# Fitting a helical minibinder to an archaeal exosome protein

We start with a helical minibinder of 84 residues that has no settled position on its target: the prediction cannot say with confidence how the two sit together. The target is an exosome protein from Archaea, possibly a single domain of it.

Target sequence: MSLHSATWRVHVSELDDSSLIRESIEWIAGESAVISVDKGKSIHGARQETISARVDNRKGACESFLRLGEKTMAQLLDEDLSARIDEDKNFHIRLDISSLVSEKIKINNSDNMIAKGIFKIECYPGDKPEKIVSELIKKNIDD

Starting design: MSRIERFAQRFAEEVKRAEDIDEAHAAGERFVERVLELARGDEELIQAAIEAVERLEEENPNSSRMFRRQLLYPKLELRGVLAQ

Every structure here is computed, and every effect on binding is a judgment about a modelled interface rather than a measurement. Each variant is made from the best design so far, which we call the baseline, and is compared with it. Replacements are always in the binder.

## Along binder helices 4 and 2

Following Arg68→Tyr in helix 4, how does the binder compare with the starting design? It is predicted to bind comparably. A flexible, positive side chain gives way to an aromatic ring, but neither design is placed reliably, so we have no contacts to compare. The starting design remains the baseline.

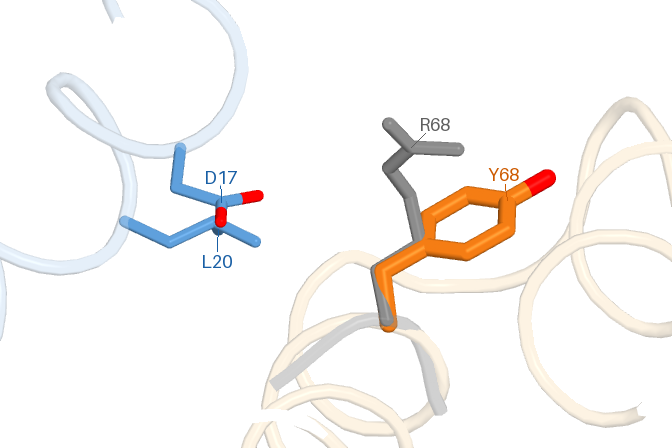
Arg68→Tyr near target Asp17 and Leu20, with the old side chain in gray, the new one in orange and target residues in blue, as in all the close-ups. In every panel, a dashed line is a polar contact in that particular model; the description keeps to bonds found in a majority of the models.

Does Asp22→Phe, in helix 2, raise, lower or preserve binding? It lowers predicted binding. Trading a small acid for a large hydrophobic ring is a drastic change, though with the binder's position still uncertain we cannot trace the loss to any contact.

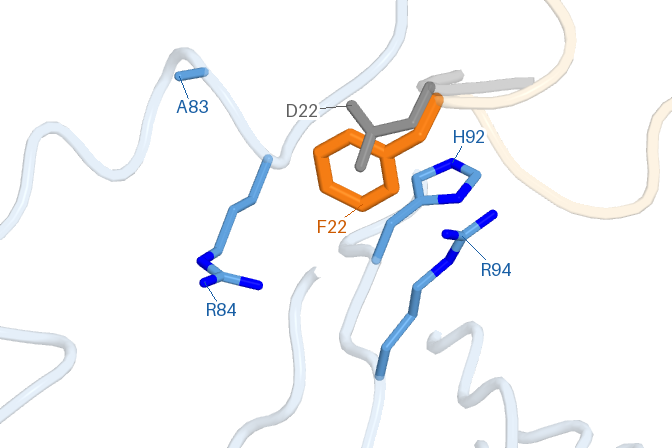
Asp22→Phe with target Ala83, Arg84, His92 and Arg94, the old binder overlaid on the variant's position.

Would a variant with Ile21→Met in helix 2 and Leu72→Phe in helix 4 bind better or worse than the baseline? Worse, by the prediction. Both positions stay hydrophobic while changing shape. No dependable arrangement of the complex emerges, and we cannot tell which replacement is responsible.

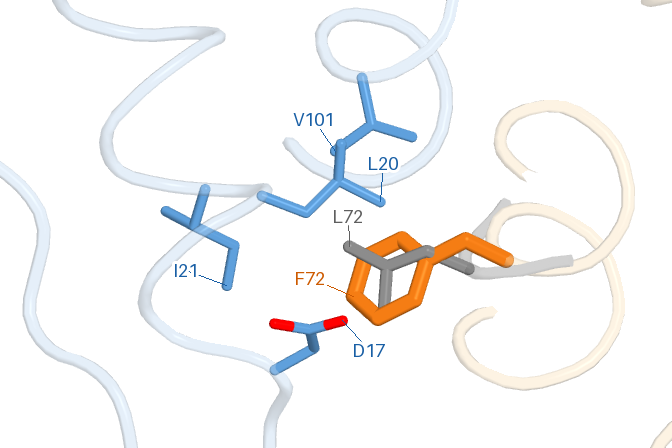
Leu72→Phe with target Asp17, Leu20, Ile21 and Val101.

Does pairing Leu72→Phe with its neighbor Tyr73→His make this a weaker binder? Yes, it is predicted to be weaker. Phe72 has now appeared in two losing variants, which casts suspicion on it, but it had company each time, and there are still no trustworthy contacts to consult.

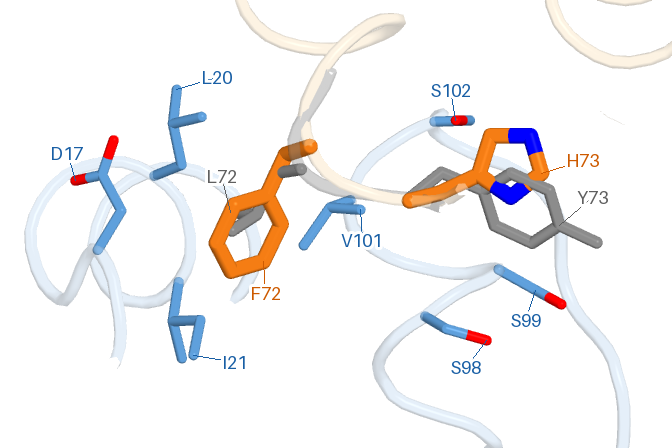
Leu72→Phe and Tyr73→His with target Asp17, Leu20, Ser98, Ser99 and Val101.

Tighter or looser binding after Arg65→Asn, Glu77→Asp and Arg79→Glu, all in helix 4? Looser, as computed. The helix loses two positive charges and gains a negative one, which could hinder an approach to acidic parts of the target. That is only a guess while the binder remains unplaced.

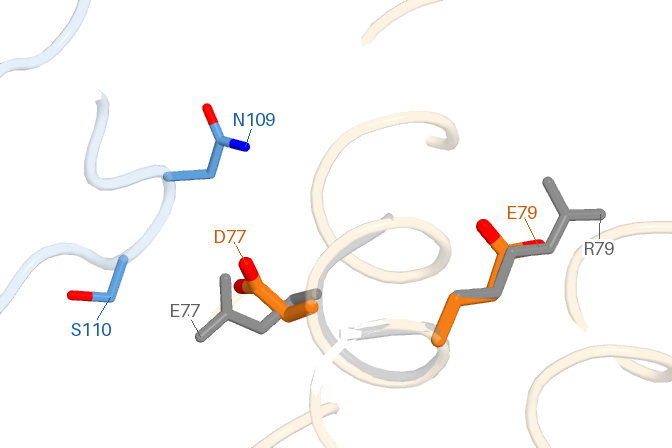
Glu77→Asp and Arg79→Glu with target Asn109 and Ser110, the old binder overlaid on the variant's position.

## The middle of binder helix 4

Is the Gln70→Glu variant worth pursuing for binding? No, it is expected to bind worse. Glutamate has nearly the shape of glutamine, so the added charge or the lost hydrogen-bond donor may be to blame, but the complex is too uncertain to show how. Our baseline is still the starting design.

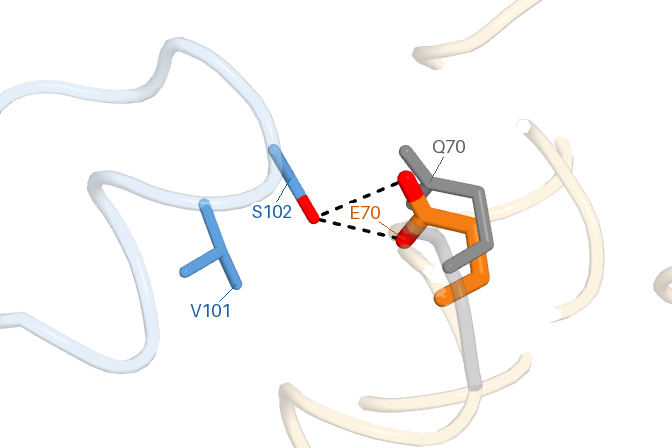
Gln70→Glu with target Val101 and Ser102.

How does the binder compare with the baseline following Gln70→Asn? It is predicted to bind better. For the first time it takes up a well-defined position, with Asn70 just grazing target Ser102.

Asparagine keeps the neutral amide and is shorter by one methylene group. So light a contact hardly explains the gain; perhaps the shorter side chain leaves room for the rest of the helix to settle against the target. Asn70 is carried forward.

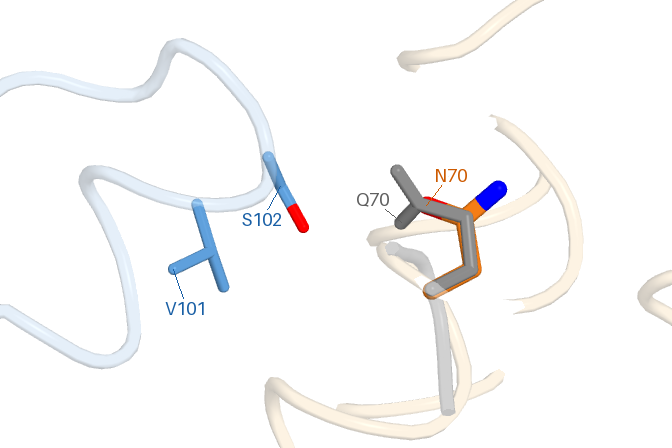
Gln70→Asn with target Val101 and Ser102.

Do Ser63→Ala in a loop, with Arg68→Gln and Arg69→His in helix 4, raise, lower or preserve binding? They raise predicted binding by a large margin. Position 63 has no lasting contact with the target before or after. Arg68 only brushed target Leu20, whereas Gln68 packs against it. Arg69 lay against that same leucine and formed a salt bridge with target Glu103. His69 keeps the packing and trades the salt bridge for hydrogen bonds to target Glu23 and the backbone of target Val101.

Histidine's compact ring offers both a flat face and hydrogen-bonding nitrogens, and here it links two stretches of the target that are far apart in sequence. That is a plausible source of the gain, although no variant separates it from the other replacements. All three enter the baseline.

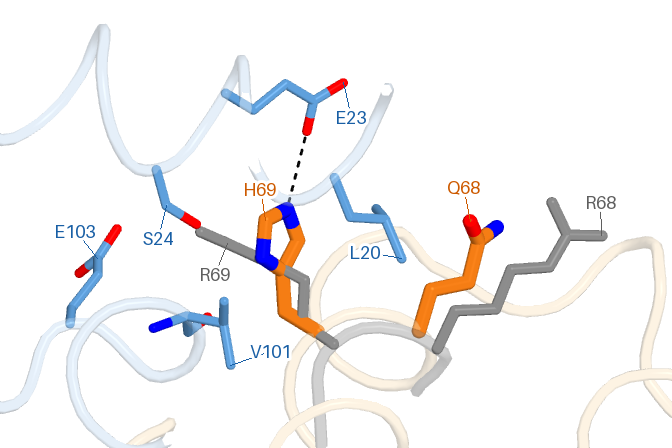
Arg69→His and Arg68→Gln with target Leu20, Glu23, Ser24, Val101 and Glu103.

## The target's acidic residues

Would Lys75→Tyr with Arg79→Gln, farther along helix 4, bind better or worse than this new baseline? Far worse, the prediction says. Lys75 and Arg79 each formed a salt bridge with target Asp17, and Arg79 also rested against target Glu14. With neutral side chains at both positions, the binder no longer has a reliable placement. We can infer that positive charge opposite this acidic patch helps to hold the helix.

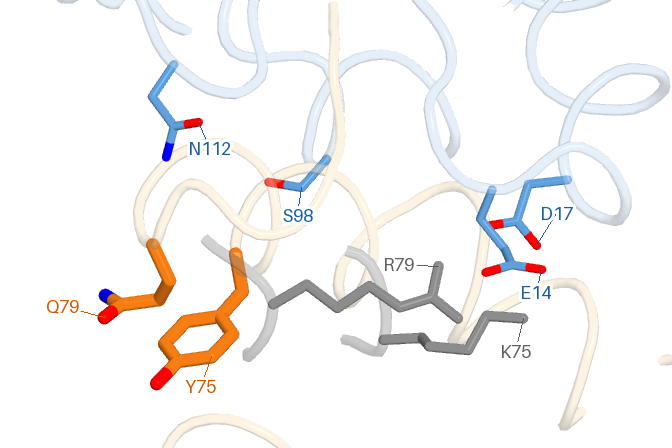
Arg79→Gln and Lys75→Tyr with target Glu14, Asp17, Ser98 and Asn112, the variant overlaid on the baseline's position.

Does Ile21→Met with Lys75→Leu make a weaker binder? Yes, a much weaker one in the model, and its position becomes uncertain. Binder Ile21 packed against target Ser102 and Glu103, and an unbranched methionine may fit there differently. Leucine, meanwhile, cannot replace the salt bridge from Lys75 to target Asp17. Both variants that remove Lys75 fare badly, which points toward that charge, but Met21 has also appeared in two losing variants.

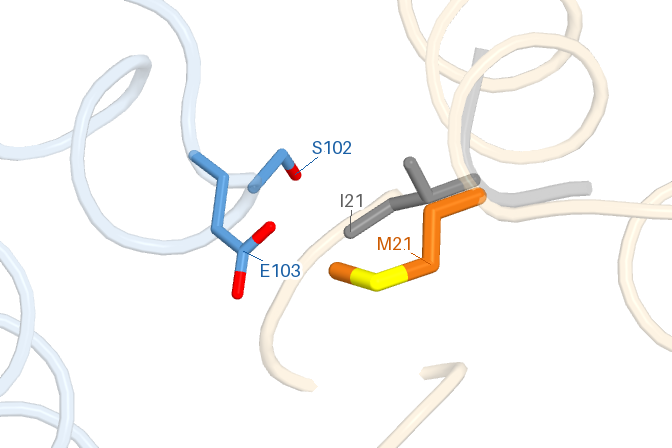
Binder Ile21→Met with target Ser102 and Glu103, the variant overlaid on the baseline's position.

Tighter or looser after Arg65→Lys alone, in helix 4? Predicted binding is looser. Arg65 formed a salt bridge with target Glu23; Lys65 keeps it and also packs against that glutamate. The contacts therefore do not explain the loss, though arginine's broad guanidinium group may pair better with the carboxylate. The baseline keeps Arg65.

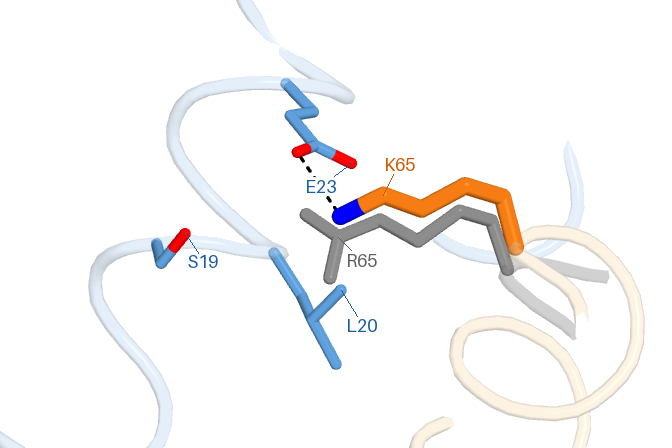
Arg65→Lys with target Ser19, Leu20 and Glu23.

## The target surface from Ser98 to Lys104

Is Tyr73→Arg, in helix 4, worth pursuing? No, it is predicted to bind far worse. The tyrosine ring lay against target Ser98 and Ser99, and with arginine the binder loses its defined position. Small serines leave room for a broad ring to lie close to the target helix, and a flexible, charged side chain is probably a poor substitute. Because this replacement comes alone, we can assign the loss to position 73.

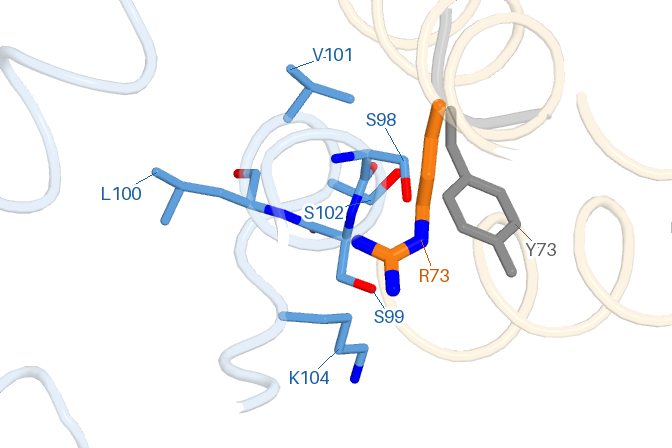
Tyr73→Arg with target Ser98, Ser99, Val101, Ser102 and Lys104, the variant overlaid on the baseline's position.

Following Asp22→Glu in helix 2 and Leu76→Pro in helix 4, how does the binder compare? Its computed binding is far worse, and it cannot be placed with confidence. Asp22 formed a salt bridge with target Lys104, while Leu76 nestled against target Ser98, Val101 and Met113.

Glutamate keeps the charge and lengthens the reach. Proline removes much of a hydrophobic side chain and lacks the backbone NH that a helix needs for hydrogen bonding. Chemistry makes proline the likelier culprit, though the two are not tested apart.

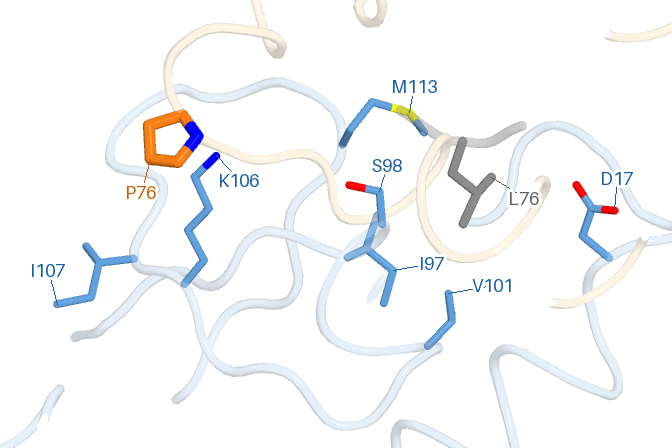
Leu76→Pro with target Asp17, Ile97, Ser98, Val101 and Met113, the variant overlaid on the baseline's position.

Do Ile21→Val in helix 2 and Met66→Arg in helix 4 raise, lower or preserve binding? They raise it, according to the prediction. The smaller Val21 still packs against target Glu103 but no longer against target Ser102. Met66 had no consistent contact, whereas Arg66 forms a salt bridge with target Glu103.

The interface also adjusts elsewhere. Binder His25 gains packing against target Ser99, and binder Arg65 against target Glu23, while binder Asn70 loses a hydrogen bond it had been making to target Ser102. The gain could come from the new charge pair, from a small shift in seating, or from both. Val21 and Arg66 join the baseline.

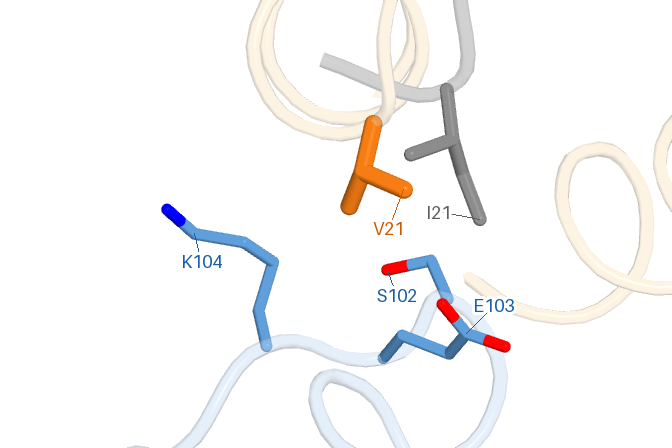
Binder Ile21→Val with target Ser102, Glu103 and Lys104.

Would Val21→Arg and His25→Ser in helix 2, with Leu72→Lys in helix 4, bind better or worse? Far worse in the model, with no clear arrangement of the complex. Val21 packed against target Glu103. His25 lay against target Ser99, Ser102 and Lys104 and hydrogen-bonded to that Ser102, a span that serine is probably too short to cover. Leu72 sat against target Asp17, Leu20 and Val101, where lysine would bring a charge into a largely hydrophobic contact. Any of these could account for the loss.

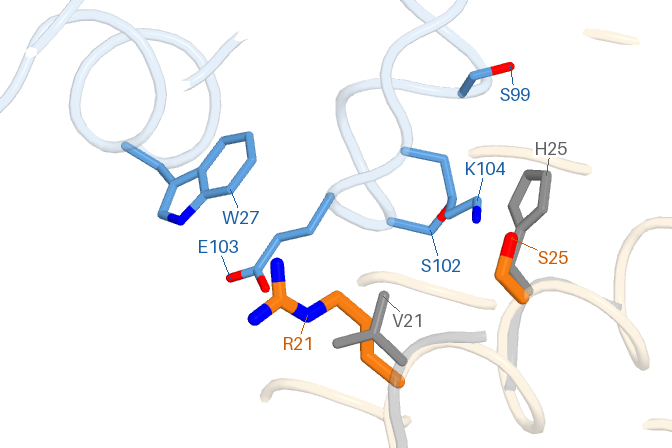
His25→Ser and Val21→Arg with target Trp27, Ser99, Ser102, Glu103 and Lys104, the variant overlaid on the baseline's position.

## The target helix around Leu20 and Glu23

Do Asp22→Trp, His69→Ile and Leu72→Arg together make a weaker binder? Yes, predicted binding is far weaker, and the binder's placement becomes unreliable. Tryptophan cannot keep the salt bridge from Asp22 to target Lys104. Isoleucine might still cover target Leu20, but it cannot make the hydrogen bonds that His69 offers to target Glu23, Ser24 and the Val101 backbone. Arginine again brings a charge to where Leu72 meets target Leu20 and Val101. We cannot divide the blame among them.

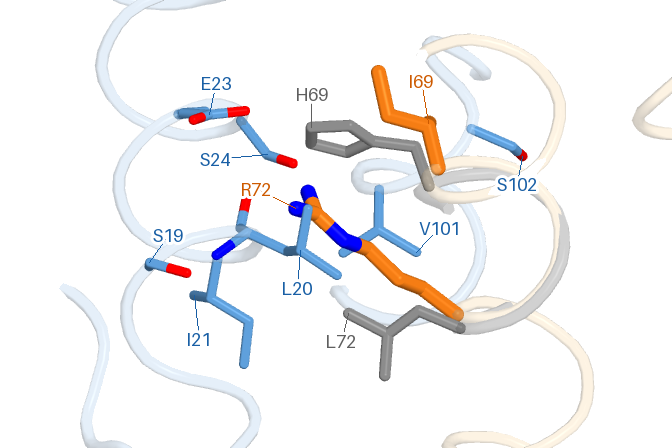
His69→Ile and Leu72→Arg with target Leu20, Glu23, Ser24 and Val101, the variant overlaid on the baseline's position.

Tighter or looser after Ser2→Thr, in the loop at the binder's N terminus, together with Arg65→Lys? Looser, as predicted. Neither residue at position 2 holds a contact with the target. In this baseline Arg65 hydrogen-bonds to target Ser19 and packs against target Leu20, besides packing and pairing with target Glu23. Lysine keeps only the Glu23 interactions. Since the same replacement also lost on its own, it is the likelier cause.

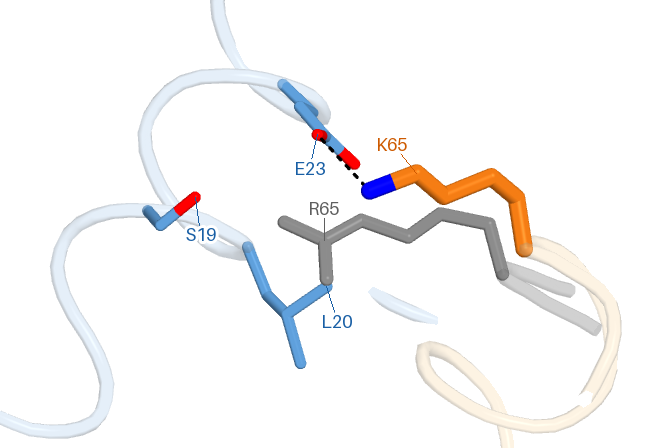
Arg65→Lys, in the variant that also carries Ser2→Thr, with target Ser19, Leu20 and Glu23.

Is a variant combining Arg3→Glu in helix 1 with Arg65→Lys and Leu78→Phe in helix 4 worth pursuing? Yes, it is predicted to bind better. Lys65 again gives up target Ser19 and Leu20 while holding target Glu23, and positions 3 and 78 make no persistent target contact before or after. Elsewhere, binder Glu77 gains packing against target Ser98, and binder His25 loses its packing against target Ser102.

The contacts at the replaced positions do not explain the gain. Given how Lys65 fared before, Glu3, Phe78 or both may outweigh it indirectly, perhaps by altering the binder's overall charge or the way its helices pack. All three replacements are kept.

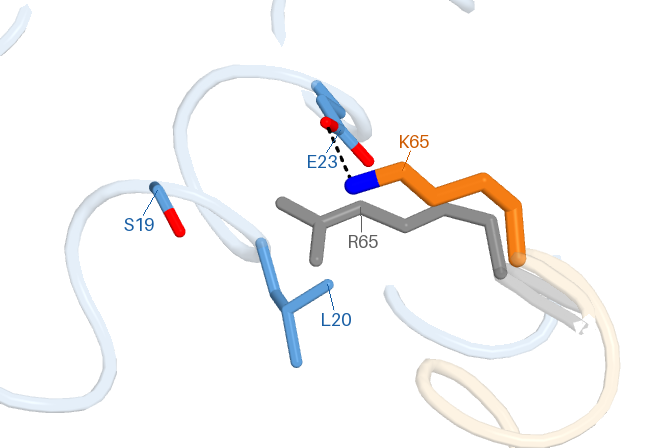
Arg65→Lys, in the variant that also carries Arg3→Glu and Leu78→Phe, with target Ser19, Leu20 and Glu23.

## The whole interface

This last variant is the best design overall, with a confidently modelled interface and far better predicted binding than the start. It carries Arg3→Glu, Ile21→Val, Ser63→Ala, Arg65→Lys, Met66→Arg, Arg68→Gln, Arg69→His, Gln70→Asn and Leu78→Phe.

Final design: MSEIERFAQRFAEEVKRAEDVDEAHAAGERFVERVLELARGDEELIQAAIEAVERLEEENPNASKRFQHNLLYPKLEFRGVLAQ

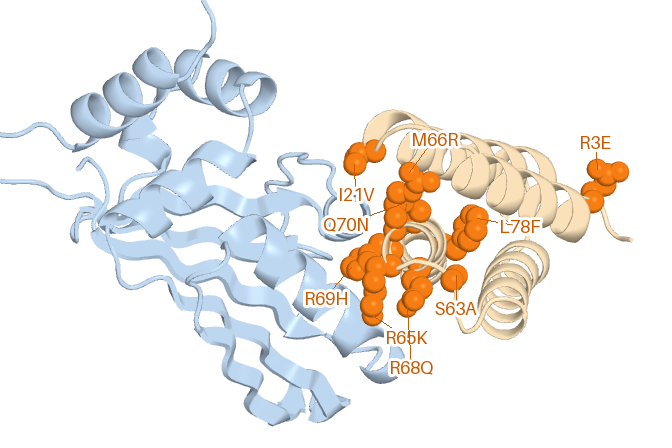
The whole final complex, with the target in pale blue, the binder in pale orange and the side chains that differ from the start as orange spheres.

So what does this target want from a binder? The predictions favor a helix that spans two target segments, one around Leu20 and the other around Val101. At its center, binder His69 packs against both and hydrogen-bonds to target Glu23, Ser24 and the Val101 backbone. Binder Gln68 covers target Leu20, Leu72 and Leu76 supply aliphatic packing around target Val101, and the ring of Tyr73 lies on target Ser98 and Ser99. Single replacements support tyrosine over arginine at position 73, and asparagine over glutamine or glutamate at 70; most other preferences are inferred from combined changes.

Around that center, the predictions mostly favor complementary charges: binder Lys75 and Arg79 facing target Asp17, and a positive side chain at 65 facing target Glu23, where arginine beats lysine when tested alone. Binder Glu77 is an exception, hydrogen-bonding to target Ser98 despite the nearby negative charge of target Asp96. Binder Arg66 pairs with target Glu103 when introduced, but that bridge is not among the final contacts. From helix 2, the favored set is a small hydrophobic Val21 on target Glu103, an acidic Asp22 paired with target Lys104, and His25 hydrogen-bonded to target Ser102.

The predictions disfavor variants that remove the positive charges at binder positions 75 and 79, put a charge at 72 or 73, give up the histidines at 25 or 69, or place a proline at 76 in helix 4.